Designing a nanobody against a Malassezia COX assembly protein

Target, COX assembly mitochondrial protein from Malassezia (possibly one domain of it): MSSTSQQVLSNREYDTLVKEKRLEAYKKCDPIVQEFVACTKEYMLSVGWACKEQSQKMRECLHQYMNPESLLEAEKEYLRTHRKLARTS

Starting binder, a nanobody of 123 residues: QVQLVESGGGLVQAGGSLRLSCAASGAVARLASMTWFRQAPGKEREFVAAVNLLDGSTTYLPSVKGRFTISRDNAKNTVYLQMSSLKPEDTAVYYCGGSEFPPTPPPEFYDYWGQGTQVTVSS

The two are predicted to dock like this:
Amino acid sequence: MSSTSQQVLSNREYDTLVKEKRLEAYKKCDPIVQEFVACTKEYMLSVGWACKEQSQKMRECLHQYMNPESLLEAEKEYLRTHRKLARTS
Amino acid sequence: QVQLVESGGGLVQAGGSLRLSCAASGAVARLASMTWFRQAPGKEREFVAAVNLLDGSTTYLPSVKGRFTISRDNAKNTVYLQMSSLKPEDTAVYYCGGSEFPPTPPPEFYDYWGQGTQVTVSS
């Protein structure tokens, strides 16, 4: 079974989708992101270990919404709703 | 992955201007921040200016605010640093850093780096 249709996002569409997903992730993770940003403001330069826990918590929260599986699912849903050919039956 | 390439550095007299470019390629949709840092000999890498690629907001090191402007061209996946009223203390290698996370001052939270471009400001 082979695909011969427009079953992929354009680069522009994909970029837009990823940016929208990142914005959603930041909103969902806002308190944790704000804790990380606040930590980094106290340590303008070399802060590697000083904010490591906050960085890890933030990375984990954002990855919940931005992991490759979640992005692939969003891509498939976009194609299903914008590119799926409807057959009249 | 993401590749970052800086350009536009050079030698300029005090009071002069330069425009630096950072072109991103590869998996660029993963980036949420592109940030300029600089490093003078014997000093730590210092935050200069950042753009949040999701909402377009910008942040500047206080000592360069009003003199430097960060901007972007989404069609080219390129971020620019327009530097004006340059001073000898702006002399440094300028680096472009990229991250999947919001822009932050500490350089260790950036996963992608360019090679750097030298800016030298003579008196």

The site spans a helical surface of the target, including R22, Y26, F36, T40, M58, R59 and L62, and a loop running from M44 to C51. Numbering is sequential along each chain, not by an antibody scheme. Every structure and outcome here is a computed prediction, untested by experiment. Each round edits the incumbent, the best binder so far, beginning with the starting sequence.

Round 1. R30K/L54G exchanges one positive side chain for another in CDR1 and removes a side chain from CDR2. The starting binder has no reliable pose, so neither old residue has known contacts. Following these edits, the binder is predicted to bind more weakly. It still cannot be placed on the target, so there are no contacts to explain the decline, and both edits are dropped.

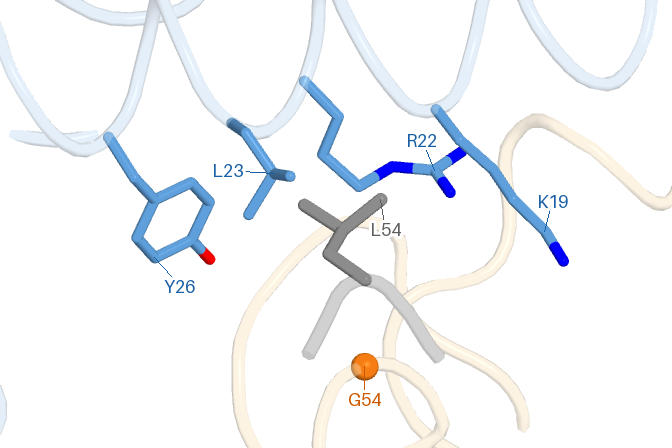
L54G beside target K19, R22, L23 and Y26, with the old side chain in gray, the new one in orange and target residues in blue. These views use one predicted model apiece and draw its polar contacts as dashes; the text goes by what most predictions agree on, which may be fewer bonds.

Round 2. L31M/P105T puts a more flexible hydrophobic residue in CDR1 and a small polar one in CDR3, again without known contacts to start from. The variant's predicted affinity stays about level with the incumbent's. The backbone of M31 hydrogen-bonds to target R22, while T105 rests against target M44 and bonds to its backbone. These contacts bring no clear advantage, and the starting binder stays.

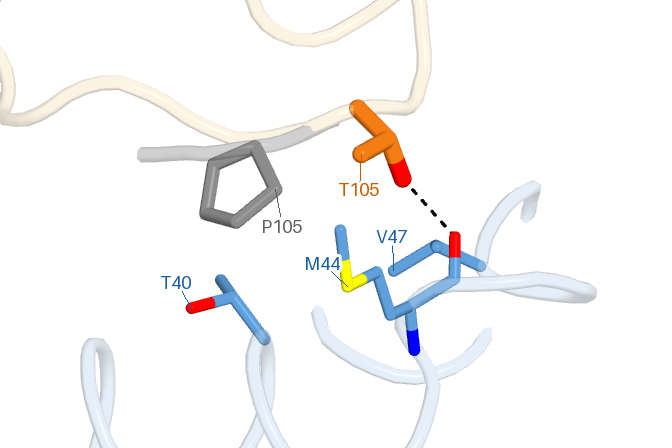
P105T with target T40, M44 and V47.

Round 3. F101Y/T104A adds a hydroxyl to one CDR3 side chain and trims another to a methyl group. Neither old residue has an assignable partner. Under this variant, the modelled interaction is strongly favoured, and it becomes the incumbent. Y101 lies against target M58, R59 and L62, while A104 just grazes target F36 and T40. Tyrosine plausibly suits a patch that mixes hydrophobic side chains with an arginine, and alanine may let the loop come closer. The credit cannot be divided between them.

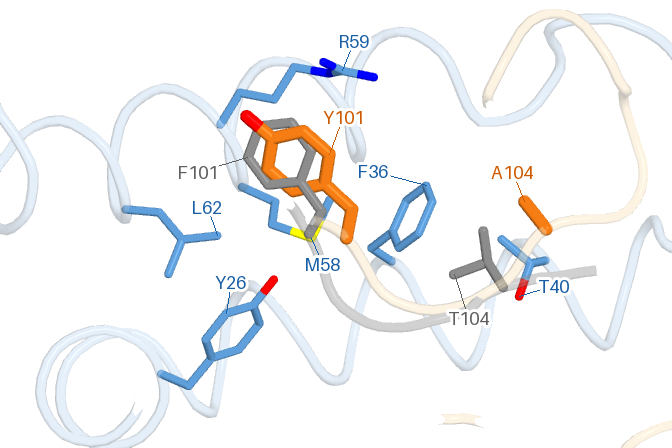
F101Y/T104A among target Y26, F36, T40, M58, R59 and L62.

Round 4. P102I/A104V introduces two branched side chains into CDR3. P102 sits against target Y26, V37 and M58, and A104 lightly touches target F36 and T40. With these edits, predicted binding is much weaker. No dependable pose remains, and the pair is discarded. Proline restricts the backbone, so replacing it may loosen the loop, while valine may crowd a space that accommodates alanine.

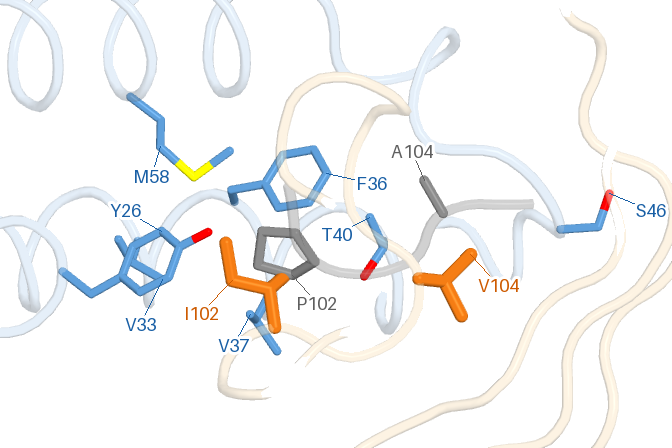
P102I/A104V with target Y26, F36, V37, T40 and M58.

Round 5. R30S/Y101D removes a positive charge from CDR1 and adds a negative one to CDR3. R30 hydrogen-bonds through its backbone to target R22, and Y101 covers target M58, R59 and L62. Computed affinity sinks far below the incumbent's, and the binder loses its defined position. Aspartate might seem a good partner for target R59, but it cannot replace a ring against methionine and leucine. That is a likely cost, although R30S may contribute too.

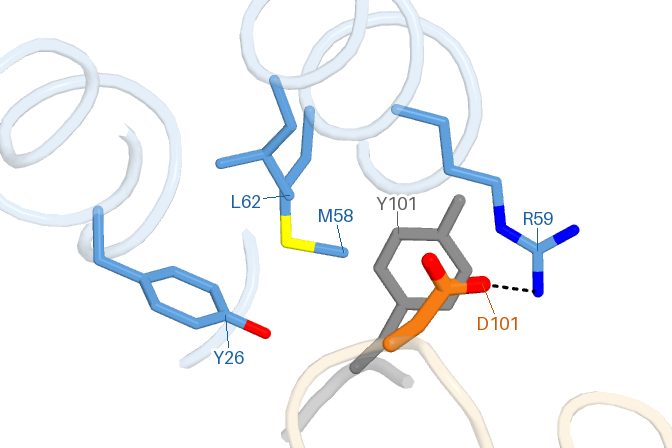
Y101D with target Y26, M58, R59 and L62.

Round 6. L54W enlarges the CDR2 residue that leans on target Y26. Under this edit, the interaction is predicted to be heavily disfavoured, and no trustworthy pose survives. Because the edit stands alone, the loss belongs to tryptophan. Two aromatic rings can stack well, but this position probably lacks room for so large a side chain.

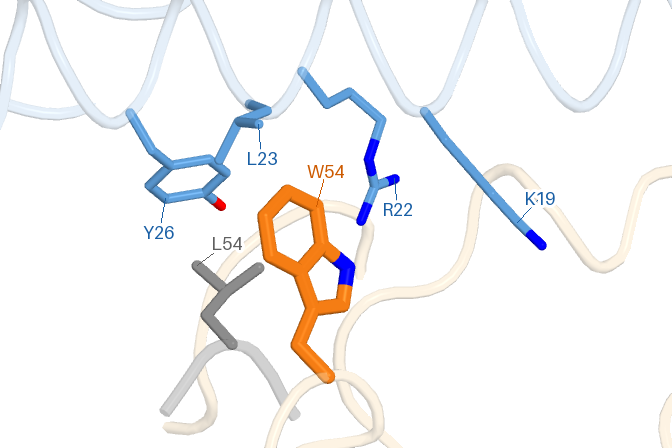
L54W near target K19, R22, L23 and Y26.

Round 7. E100D/A104L shortens an acidic CDR3 residue and lengthens a hydrophobic one. The backbone of E100 hydrogen-bonds to target R22 and Y26, while A104 skims target F36 and T40. Following this pair, the binder is expected to bind far more weakly, and its placement becomes uncertain. Aspartate retains the backbone groups, though it may shift them. Leucine is the second larger residue at 104 to accompany a loss, which suggests limited space.

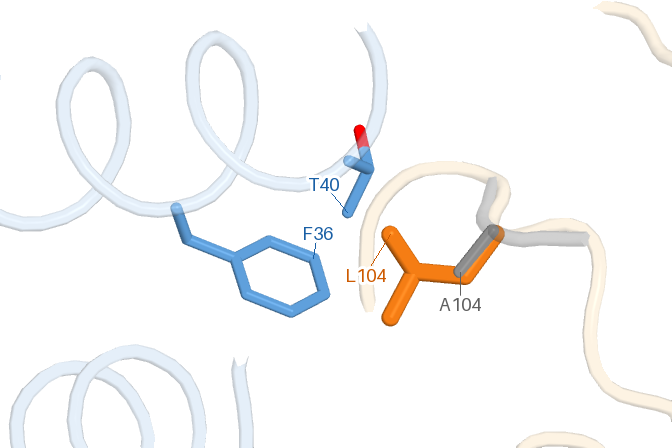
A104L, with the variant laid onto the earlier design's pose, beside target F36 and T40.

Round 8. P103L/F109W enlarges two CDR3 residues. P103 makes only glancing contact with target T40, whereas F109 nestles against target F36, W49 and R59. The variant's predicted affinity falls well below the incumbent's, with no settled pose. Tryptophan may overfill the space around F109, or the proline may be needed to shape the loop despite touching so little.

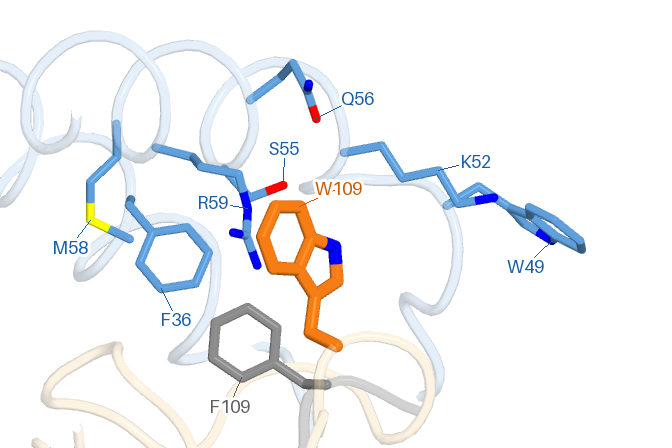
F109W with target F36, W49, S55, M58 and R59.

Round 9. A29N/P103L pairs the same proline replacement with a larger, polar residue in CDR1. A29 lies against target D15 and K19, and P103 brushes target T40. In this variant, the computed interaction is strongly disfavoured and cannot be located reliably. P103L is common to two large losses, which casts suspicion on it, but asparagine may also fit poorly where alanine meets the helix.

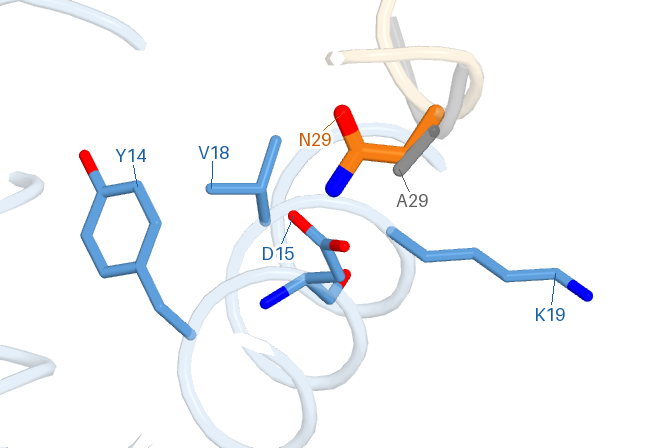
A29N, with the variant laid onto the earlier design's pose, near target Y14, D15, V18 and K19.

Round 10. L54K/P105D introduces charges into CDR2 and CDR3. L54 contacts target Y26, and P105 contacts target M44. After these edits, modelled binding is much weaker and the pose is lost. Each charge replaces a nonpolar contact, and lysine would also approach the positive target R22. Either edit could be responsible. Threonine at 105 appeared in a neutral pair in round 2, so proline there may not be indispensable.

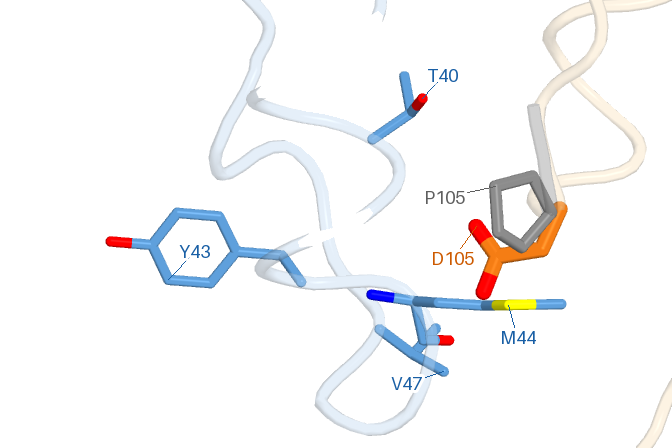
P105D, with the variant laid onto the earlier design's pose, near target T40, Y43, M44 and V47.

Round 11. Y101D/P102F removes the aromatic ring from one CDR3 position and installs one at the next. Y101 rests on target M58, R59 and L62, and P102 on target Y26, V37 and M58. Predicted affinity drops far beneath the incumbent's, leaving no credible pose. The new ring does not rescue the variant, perhaps because it points elsewhere and costs the loop a proline.

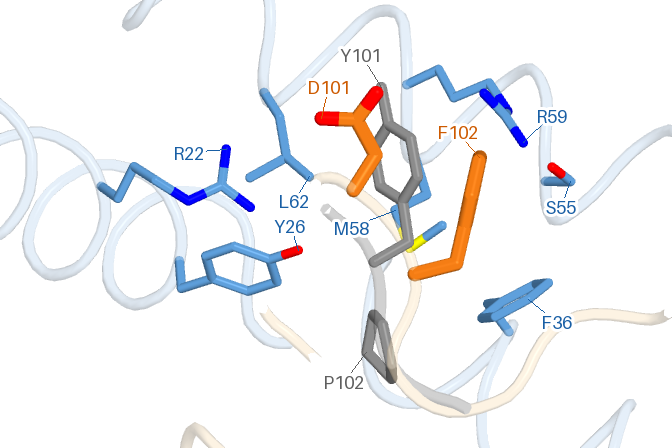
Y101D/P102F with target Y26, F36, M58, R59 and L62.

Round 12. Y101W keeps an aromatic residue against target M58, R59 and L62 but makes it larger. Under this edit, the interaction is expected to be greatly disfavoured, and the binder no longer docks convincingly. This single change shows that aromatic character is not enough. The patch probably depends on tyrosine's size, its hydroxyl or both.

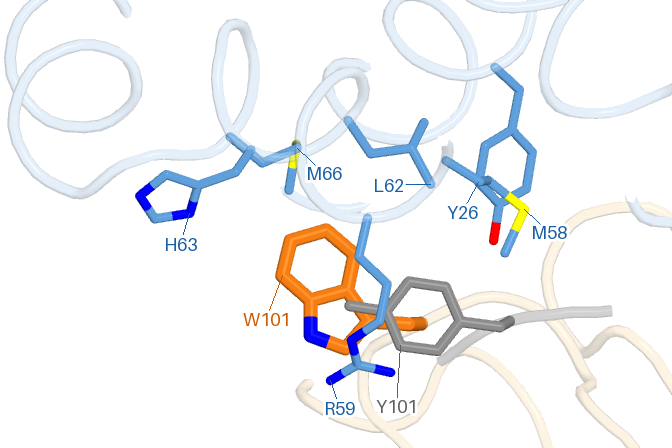
Y101W with target Y26, M58, R59, L62 and M66.

Round 13. L54S/Y101V shrinks the residue touching target Y26 and the one touching target M58, R59 and L62. Following these edits, the binder is predicted to bind far more weakly, with no well-defined pose. Valine is hydrophobic but probably too short to span tyrosine's patch. Serine may likewise fall short of its partner, and the two effects cannot be separated.

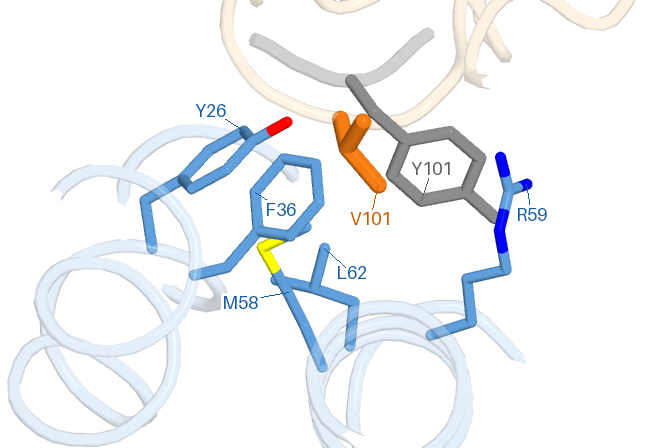
Y101V with target Y26, F36, M58, R59 and L62.

Round 14. Y101D/P103S places two small polar residues in CDR3. Y101 lies on target M58, R59 and L62, while P103 only grazes target T40. The variant's computed affinity sinks far below the incumbent's, and its position is unresolved. Aspartate at 101 has now accompanied large losses with three different partners. It is the likelier cause, so we learn little about serine at 103.

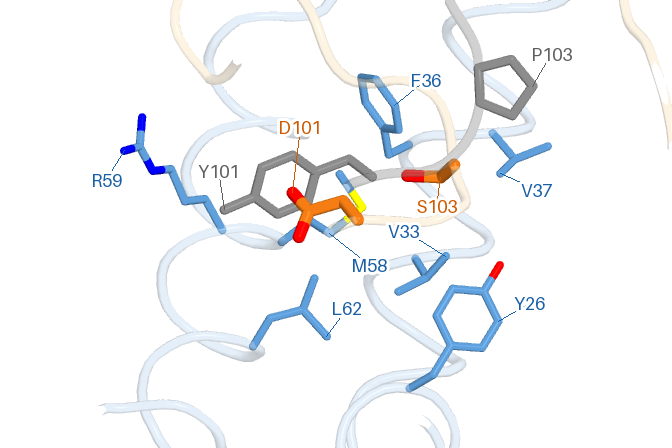
Y101D/P103S with target Y26, V33, V37, M58, R59 and L62.

Round 15. E100P/A104L adds a proline and a leucine to CDR3. E100 uses its backbone to bond with target R22 and Y26, and A104 lightly meets target F36 and T40. Under this pair, the predicted interaction is sharply disfavoured, again without a reliable pose. Proline lacks a backbone NH and may distort the bonding geometry. Crowding by leucine could equally explain both this result and round 7.

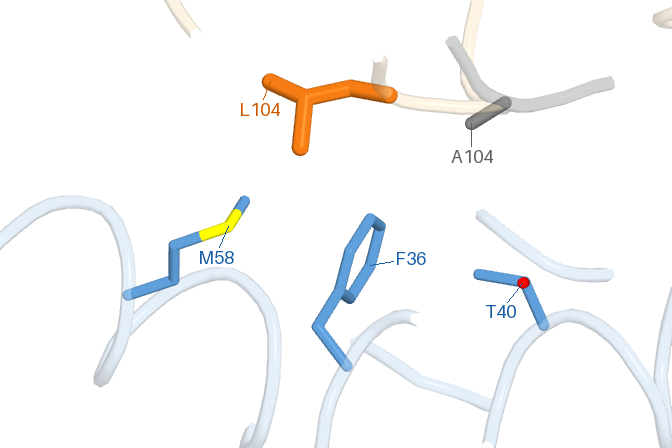
A104L with target F36, T40 and M58.

Round 16. P106W puts a large aromatic residue at a CDR3 position that has no consistent contact with the target. Following this edit, the binder is predicted to bind more strongly, and the variant becomes the incumbent. W106 packs against target T40, V47, G48 and C51 and hydrogen-bonds to the backbone of target S46. Binder P62 meanwhile loses its contact with target L45. Tryptophan probably helps because it reaches unused surface on the target's loop, offering both a broad ring and an NH donor.

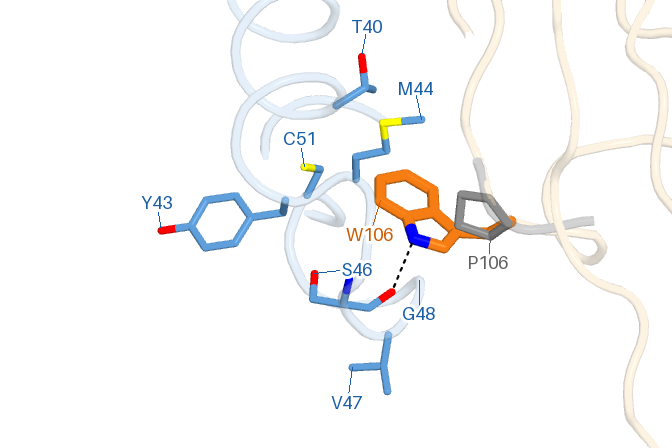
P106W with target T40, S46, V47, G48 and C51.

Round 17. L31F/L54N puts a ring in CDR1 and an amide in CDR2. The backbone of L31 bonds to target R22, and L54 now lies against target R22 and Y26. Modelled affinity rises above the incumbent's, and both edits are kept. F31 preserves the backbone bond, while N54 hydrogen-bonds to target R22 and packs against target L23 and Y26. Binder R30 gains packing and a hydrogen bond with target M66, the bond going to its backbone, and binder A32 now meets target Y26. Asparagine may fit because it is close to leucine in size and adds an uncharged polar group, but F31 could share the credit.

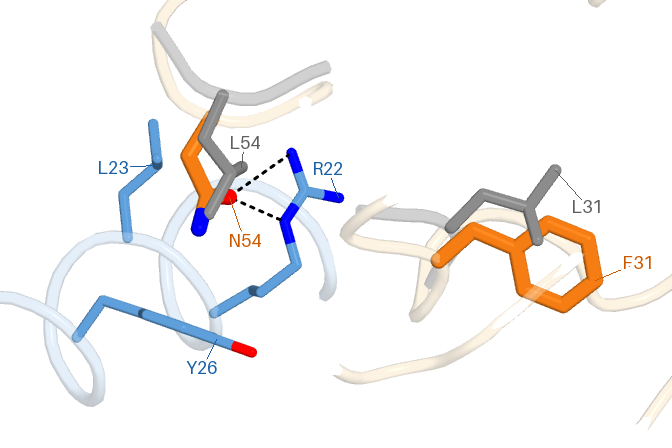
L31F/L54N with target R22, L23 and Y26.

The best design overall carries L31F/L54N/F101Y/T104A/P106W. It has a confidently modelled interface and is predicted to bind far better than the starting nanobody.

Final binder: QVQLVESGGGLVQAGGSLRLSCAASGAVARFASMTWFRQAPGKEREFVAAVNLNDGSTTYLPSVKGRFTISRDNAKNTVYLQMSSLKPEDTAVYYCGGSEYPPAPWPEFYDYWGQGTQVTVSS

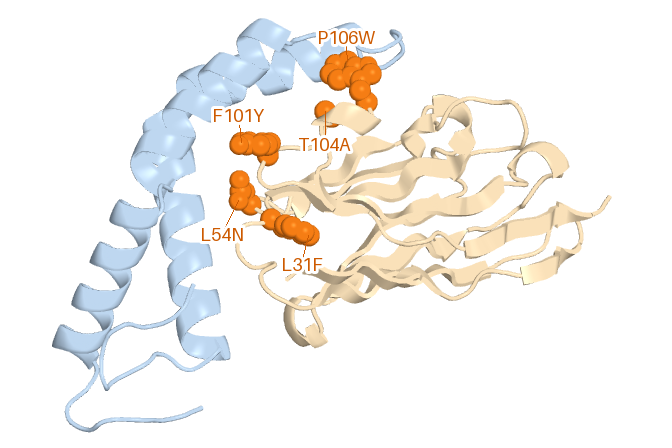
The whole final complex, with the target in pale blue, the binder in pale orange and side chains that differ from the start as orange spheres.

The predictions favour a binder whose CDR3 fits closely against the target's helices. They support tyrosine at 101 against target M58, R59 and L62, proline at 102 against target Y26, F36, V37 and M58, and phenylalanine at 109 against target F36 and S55. Tryptophan at 106 extends the interface, finally touching target T40, Y43, G48, A50 and C51 and bonding to the backbone of target S46. Binder F47, T59 and P105 gather around target M44.

Near target R22 and Y26, the models favour hydrogen bonds from the binder backbone at 29, 31 and 100, together with a medium-sized, uncharged residue at 54, preferably asparagine paired with F31. A small A29 lies along the helix, and R30 reaches target V18 and M66.

The clearest things to avoid are tryptophan at 54 or 101, each predicted to be very costly alone. Paired edits also argue, less directly, against aspartate or valine at 101, anything larger than alanine at 104, and replacing P102 or P103. Added bulk is favoured most clearly at 106, where there is free target surface to reach.